Student: The target is the Activator of Hsp90 ATPase homologue 1/2-like C-terminal domain-containing protein from Bacillales.

Target sequence: MEHNTIEQEIFIDAPVQKVWEFVSAPAWWVGENGPDHITIDGNRVVAECKYGRFPVLIETTNAPSSIACRWASSYPGEEPKAGNSTLVEFSLTPENGGTQLKVTESGFAHLDAPESDQIRFFEENSEGWSMMLNVIKDRAQ

Starting minibinder: LLGLYNIVRREFRRIVEAREAAGERDPKKFLKEVKKLFEKYDEDLTPPLKEFFTRKAEEVAKKMAQ

A model of the two together, with the target as the first chain:
Amino acid sequence: MEHNTIEQEIFIDAPVQKVWEFVSAPAWWVGENGPDHITIDGNRVVAECKYGRFPVLIETTNAPSSIACRWASSYPGEEPKAGNSTLVEFSLTPENGGTQLKVTESGFAHLDAPESDQIRFFEENSEGWSMMLNVIKDRAQ
Amino acid sequence: LLGLYNIVRREFRRIVEAREAAGERDPKKFLKEVKKLFEKYDEDLTPPLKEFFTRKAEEVAKKMAQ
């Protein structure tokens, strides 16, 4: 499907472990100033700030190489479930003394929404990931 | 980063959609609403996020004038 999976990558001039600590930390999931509160219950992590709650389901973790989390990015604050969520995966590969960071976000075509909304969510998040990968790079270097 | 980005993006889209539904063509009125949105988040809307949404707002405003 043409609008189901975002895939972007960036080279970061920092060791894999440093990039891993940033992309796997709950603070990065909320905002650059971090959350006010974090609740952990098994694989469910809820980061909170004064603007809302961000429930995330951690599905797989292979430190320091990959982490996959499900969240309701198109419906901020909702608990992730079938029909409202996408899968975000970071993959980290050592390269030339630095890190090649790849992000995927998939499942837009399975959102319980009209196809036009699925495409719009995909396009909006594609633009957002371009900005956010540069933030990760700047913070990790 | 992602959480705050997603909330602001949703609110920004709602502003755009409301202006389109009303047939509003005045870019200054649109940009005023976007400024109110930025003021709501104050310093928590850090420079990368503010710059991103400023560029998006300018793009929308330019299209409104065409």
């Amino acid at each position: 499907m043409e609008h189901n999976t975002i895939e972007q990558e960036i080279f970061i001039d920092a060791p894999v472990q440093k990039v891993w600590e940033f992309v796997s930390a709950p603070a990065w999931w909320v905002g650059e100033n971090g959350p006010d509160h974090i609740t952990i219950d098994g694989n469910r992590v809820v980061a909170e700030c004064k603007y809302g709650r961000f429930p995330v389901l951690i599905e797989t973790t292979n430190a320091p190489s990959s982490i996959a989390c499900r969240w309701a990015s198109s419906y901020p604050g909702e608990e992730p479930k079938a029909g409202n969520s996408t899968l975000v995966e970071f993959s980290l590969t050592p390269e030339n003394g630095g890190t090649q960071l790849k992000v995927t976000e998939s499942g837009f075509a399975h959102l319980d929404a009209p196809e036009s909304d699925q495409i719009r969510f995909f396009e909006e998040n594609s633009e957002g990931w371009s900005m956010m990968l540069n933030v990760i790079k700047d913070r990790a270097q | 980063l992602l959480g705050l980005y997603n909330i602001v993006r949703r609110e920004f889209r709602r502003i755009v959609e409301a202006r389109e539904a009303a047939g509003e063509r005045d870019p200054k009125k649109f940009l005023k609403e976007v400024k109110k949105l930025f003021e709501k988040y104050d310093e928590d809307l850090t420079p990368p996020l503010k710059e991103f949404f400023t560029r998006k707002a300018e793009e929308v405003a330019k299209k409104m004038a065409q």

Tutor: Every structure and effect here is a computed prediction, with no binding measurements behind it.

Student: Tighter or looser binding after Leu2Val in the binder?

Tutor: Looser, by prediction. Leu2, at the start of helix 1, rests against the target's Trp28, Trp71, Trp129 and Met132. The shorter valine misses Trp129, so it probably underfills this hydrophobic patch. Leucine stays.

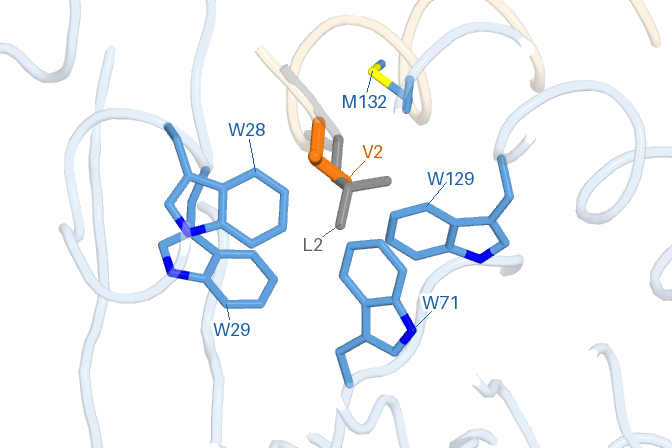
Leu2Val beside target Trp28, Trp29, Trp71, Trp129 and Met132, with the old side chain gray, the new one orange and target residues blue. Each close-up shows one of several predicted models, with close polar atoms joined by dashes; a bond that most other predictions lack is treated as absent in the text.

Student: Is Asp44Glu an upgrade?

Tutor: No, a predicted downgrade. This loop aspartate hydrogen-bonds to target Asn33 and Tyr51 and forms a salt bridge with Lys50. Of those bonds, glutamate keeps only the one to Asn33, perhaps because its extra length misplaces the charge.

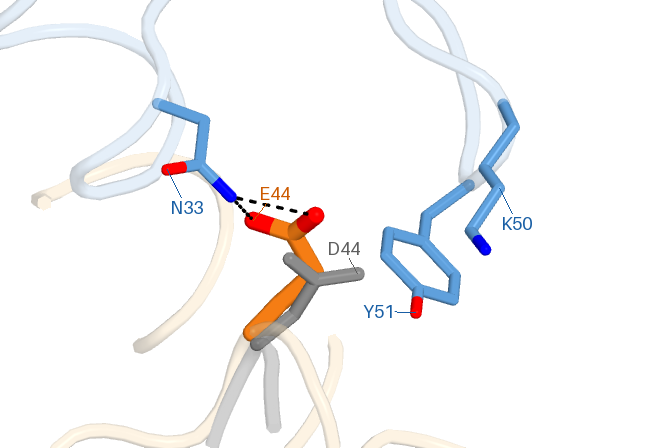
Asp44Glu with target Asn33, Lys50 and Tyr51.

Student: Could Leu1Tyr with Leu2Val give the binder a tighter hold?

Tutor: No, a far looser hold is predicted. The leucines bonded through their backbone to target Trp28, and both touched Met132. This variant cannot be placed reliably, so its contacts are unknown. Leu2Val alone costs less, suggesting that tyrosine adds to the damage.

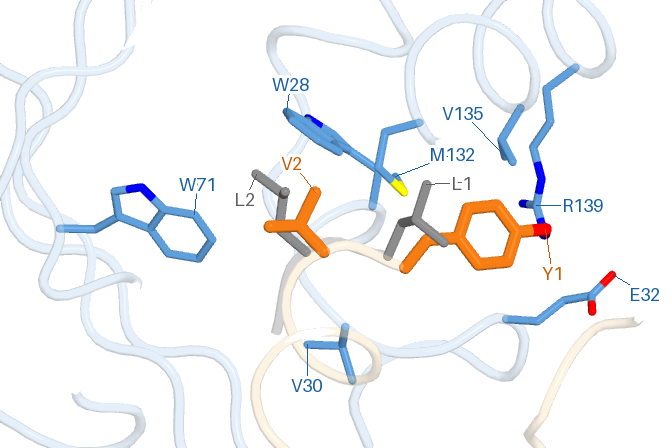
Leu1Tyr and Leu2Val with target residues including Trp28, Trp71, Met132 and Val135.

Student: How would Asn6Tyr change engagement with the target?

Tutor: It weakens the modelled engagement. Asn6, in helix 1, touches target Ser73; tyrosine also reaches Trp71 and Glu124 and hydrogen-bonds to Asn125. But binder Gly3 and Leu4 lose backbone bonds to target Trp29 and Val30, so the ring may unseat the helix tip.

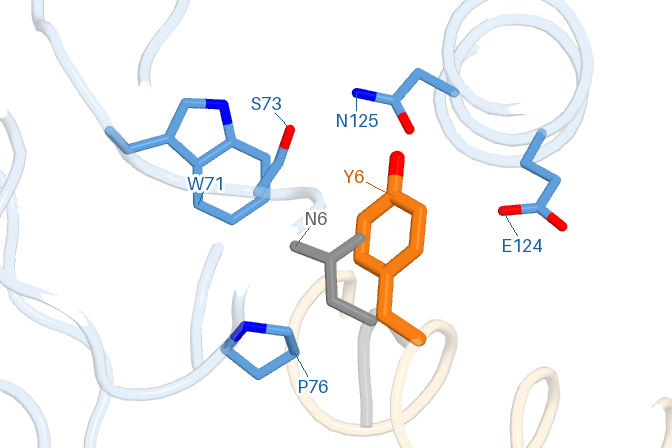
Asn6Tyr among target Trp71, Ser73, Pro76, Glu124 and Asn125.

Student: Does Ile7Asp make this a weaker binder?

Tutor: Yes, much weaker in the prediction, with no dependable bound arrangement. Ile7 extends from helix 1 onto target Tyr51, Phe54 and Pro76. Burying a charge against those rings is probably costly.

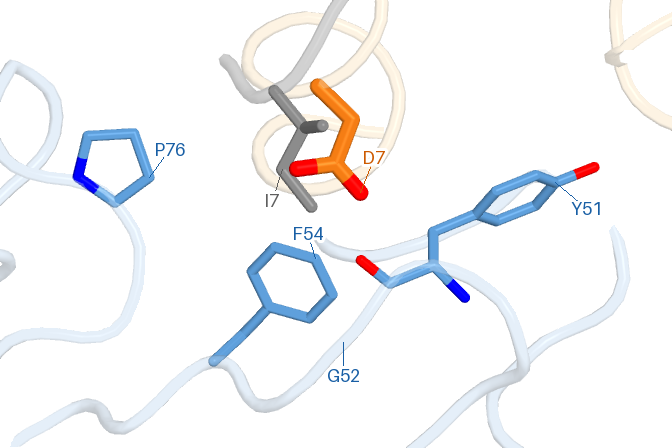
Ile7Asp with target Tyr51, Gly52, Phe54 and Pro76.

Student: So if I introduce Tyr41Phe, does binding go down?

Tutor: No, predicted binding goes up, and this becomes the working design. Either ring in helix 2 lies against target Tyr51, with the backbone hydrogen bond preserved. Binder Leu1 and Leu2 shift their contacts, but nothing local explains the gain.

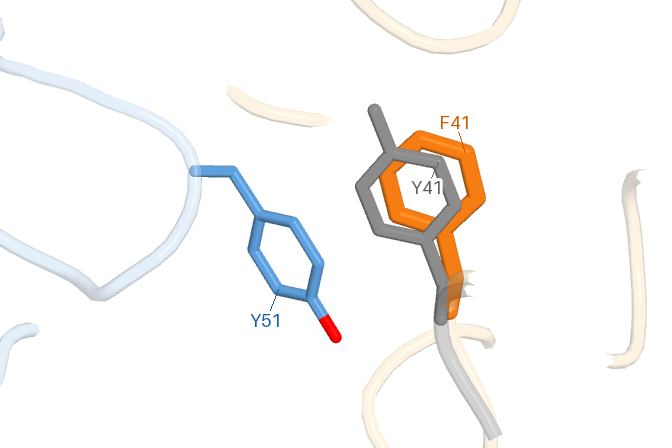
Tyr41Phe beside target Tyr51.

Student: Tighter or looser after Asn6Leu?

Tutor: Looser, as modelled. Asn6 now hydrogen-bonds to the backbone of target Ser73. Leucine touches Trp71, Ser73 and Pro76, but its side chain cannot make that bond, which may outweigh the added packing.

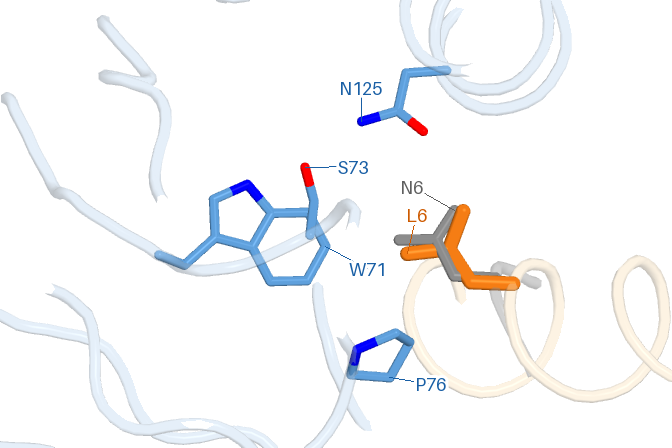
Asn6Leu with target Trp71, Ser73, Pro76 and Asn125.

Student: Is Arg9Trp together with Phe41Tyr an upgrade?

Tutor: Yes, a predicted upgrade, and both carry forward. In helix 1, tryptophan gives up arginine's salt bridge to target Glu127 but still leans on Glu124, while binder position 41 keeps its contacts. With Tyr41 restored, only Trp9 differs from the start, so it accounts for the gain over that design, possibly through its broad packing surface.

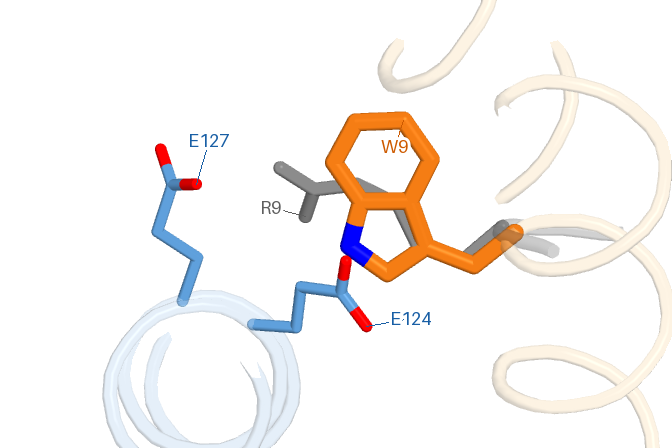
Arg9Trp with target Glu124 and Glu127.

Student: Could Trp9Arg plus Thr46Phe tighten the hold?

Tutor: No, the computed hold loosens. Arginine pairs with target Glu124 and Glu127. In the binder's loop, phenylalanine trades threonine's hydrogen bond to target Glu32 for contact with Val135 and Arg139. Either substitution could be responsible.

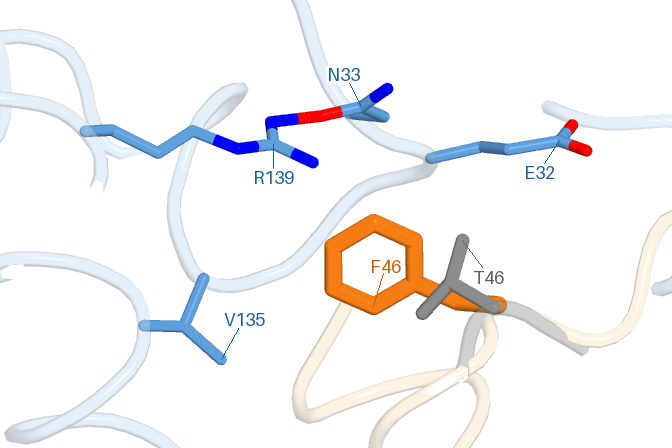
Thr46Phe with target Glu32, Asn33, Val135 and Arg139.

Student: How would Glu43Leu change engagement?

Tutor: It strengthens predicted engagement and joins the working design. The loop glutamate had a backbone hydrogen bond to target Asn33, whereas leucine makes no lasting contact. The benefit may be indirect: among other shifts, binder Leu1 gains a backbone bond to target Val30 and contact with Met131 and Met132.

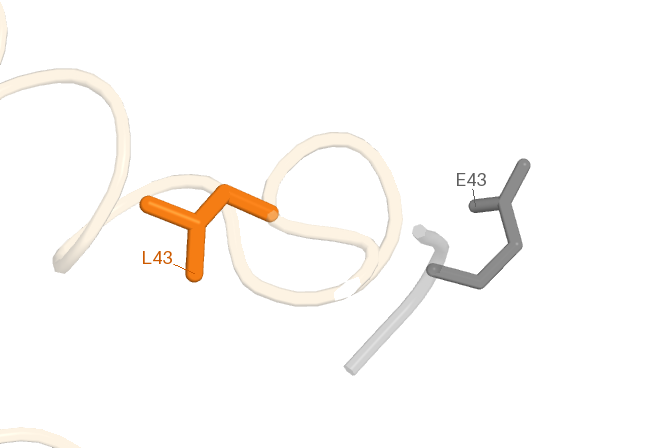
Glu43Leu, with the old binder laid onto the new pose and no target residue close enough to draw.

Student: Does Trp9Gly make it a weaker binder?

Tutor: Yes, it is expected to be weaker. Glycine removes the ring that lay against target Glu124, and its flexibility may also destabilize helix 1.

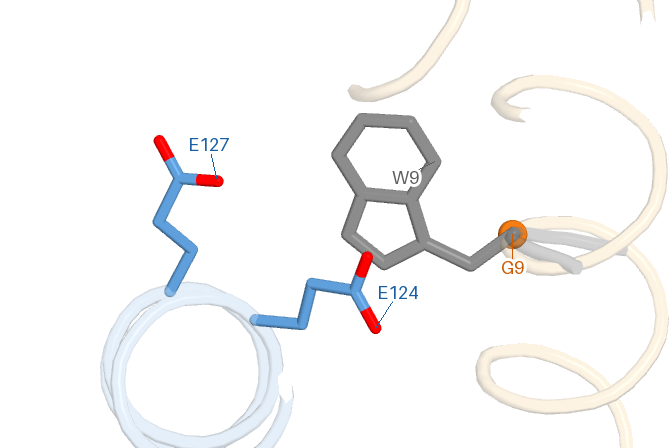
Trp9Gly with target Glu124 and Glu127.

Student: If I introduce Leu1Phe, does binding go down?

Tutor: Yes, predicted binding drops. At the binder's N-terminus, phenylalanine still touches target Met131 and Met132 and adds Val135. However, its backbone bonds move from target Trp29 and Val30 to Val30, Gly31 and Glu32, perhaps a less favorable alignment.

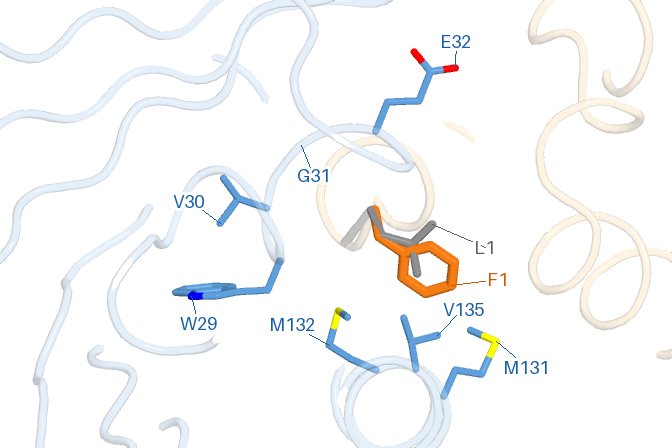
Leu1Phe with target Trp29 through Glu32, Met131, Met132 and Val135.

Student: Tighter or looser after Gly3Trp?

Tutor: Far looser, by prediction. Gly3, early in helix 1, bonds backbone to backbone with target Val30. Tryptophan touches Val30, Arg53, Phe54 and Pro76 but loses that bond, probably because its bulk holds the backbones apart.

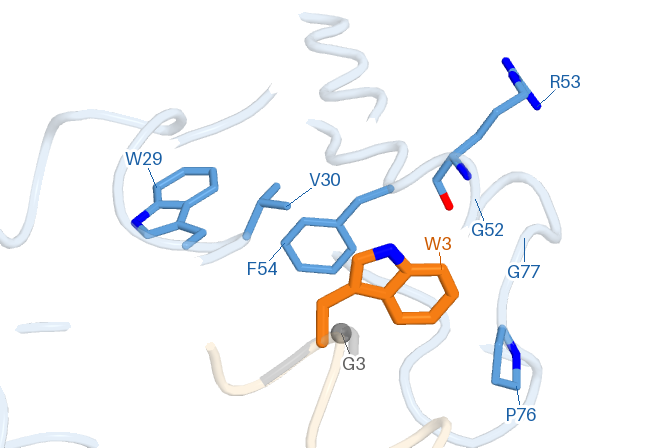
Gly3Trp with target residues including Val30, Arg53, Phe54 and Pro76.

Student: Is Asp42Trp an upgrade?

Tutor: No, a large predicted downgrade. In the working design, this loop aspartate makes a salt bridge with target Lys50 and a hydrogen bond to Tyr51. Tryptophan finds no stable partner, suggesting that the site needs the small, charged group.

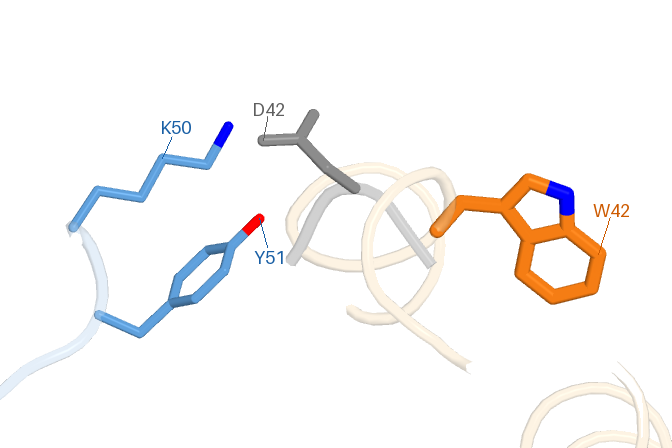
Asp42Trp with target Lys50 and Tyr51.

Student: Could Asn6Ile with Phe52His give a tighter hold?

Tutor: No, the modelled hold is much looser. Asn6 only grazes the target at this stage, while isoleucine presses against Trp71, Ser73 and Pro76. In helix 3, histidine keeps phenylalanine's contact with target Glu127 and adds Met131. These contacts don't explain the loss, and neither substitution can be singled out.

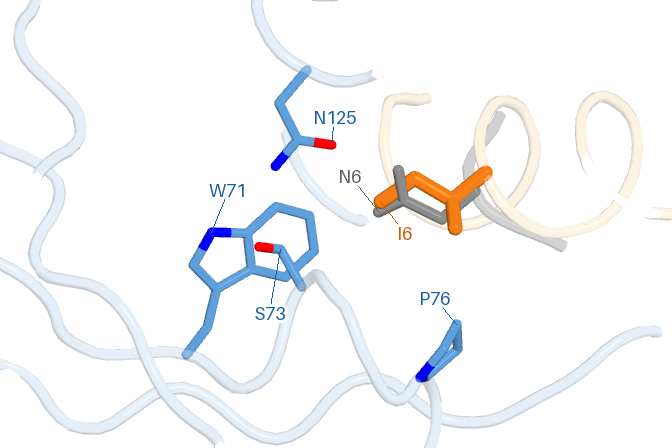
Asn6Ile with target Trp71, Ser73, Pro76 and Asn125.

Student: How would Leu1Phe with Lys56Gly change engagement?

Tutor: It greatly weakens computed engagement. Phenylalanine again shifts the backbone bonding toward target Gly31, and glycine removes helix 3's salt bridge to target Glu127. Leu1Phe alone costs less, so Lys56 probably matters, through its charge or its support of the helix.

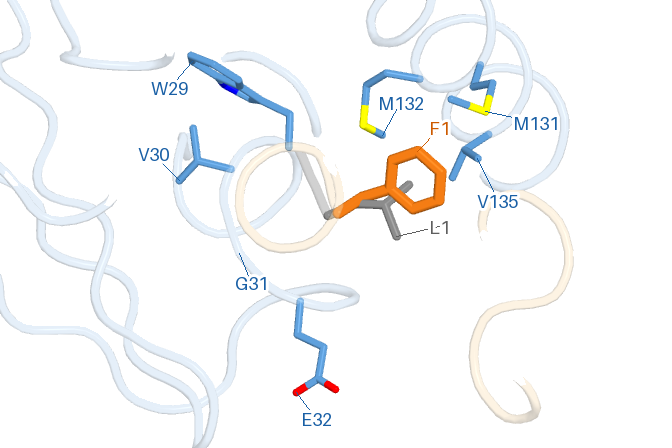
Leu1Phe in the paired variant, with target Trp29 through Glu32, Met131, Met132 and Val135.

Student: Does Asn6Leu make the current working design a weaker binder?

Tutor: Yes, weaker again in the prediction. Leucine settles against target Trp71 and Ser73, while binder Ile7 loses contact with target Pro76. Asn6 has no steady hydrogen bond to lose here, so disturbing its neighbors seems a better explanation across the position 6 variants.

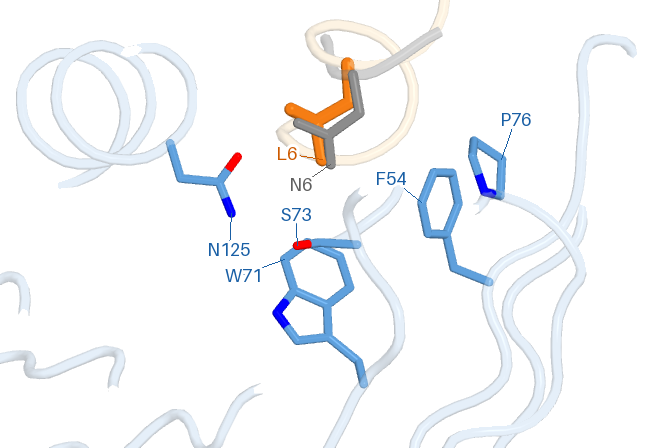
Asn6Leu with target Phe54, Trp71, Ser73, Pro76 and Asn125.

Student: Which design comes out best overall?

Tutor: The one carrying Arg9Trp and Glu43Leu. It is predicted to be far better than the start, with a confidently modelled interface.

Final sequence: LLGLYNIVWREFRRIVEAREAAGERDPKKFLKEVKKLFEKYDLDLTPPLKEFFTRKAEEVAKKMAQ

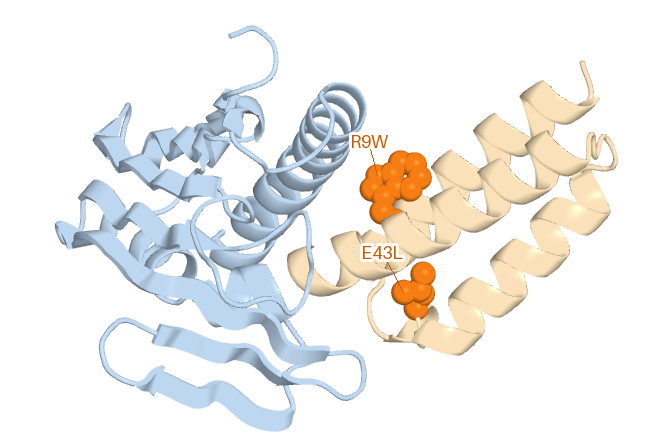
The final complex, with the target pale blue, the binder pale orange, and the side chains from Arg9Trp and Glu43Leu as orange spheres.

Student: What does this target want from a binder?

Tutor: The predictions favor an N-terminus whose backbone bonds to target Trp29 and Val30. That means leucines at binder positions 1 and 2 for the methionine and tryptophan patch, and glycine at 3 for a close approach. Along helix 1, they favor a modest, polar asparagine at 6, a hydrophobic isoleucine at 7 against target Phe54 and Pro76, and tryptophan at 9 against target Glu124.

Farther along, they favor an aromatic ring at 41 beside target Tyr51, aspartate at 42 for target Lys50 and Tyr51, leucine at 43 despite its lack of direct contact, and probably lysine at 56 for target Glu127. They disfavor extra bulk at 1, 3 and 42, shorter side chains at 2 and 9, hydrophobic replacements at 6, a negative charge at 7 and a longer acid at 44. Added packing tends not to help when it displaces the backbone bonds at the binder's tip.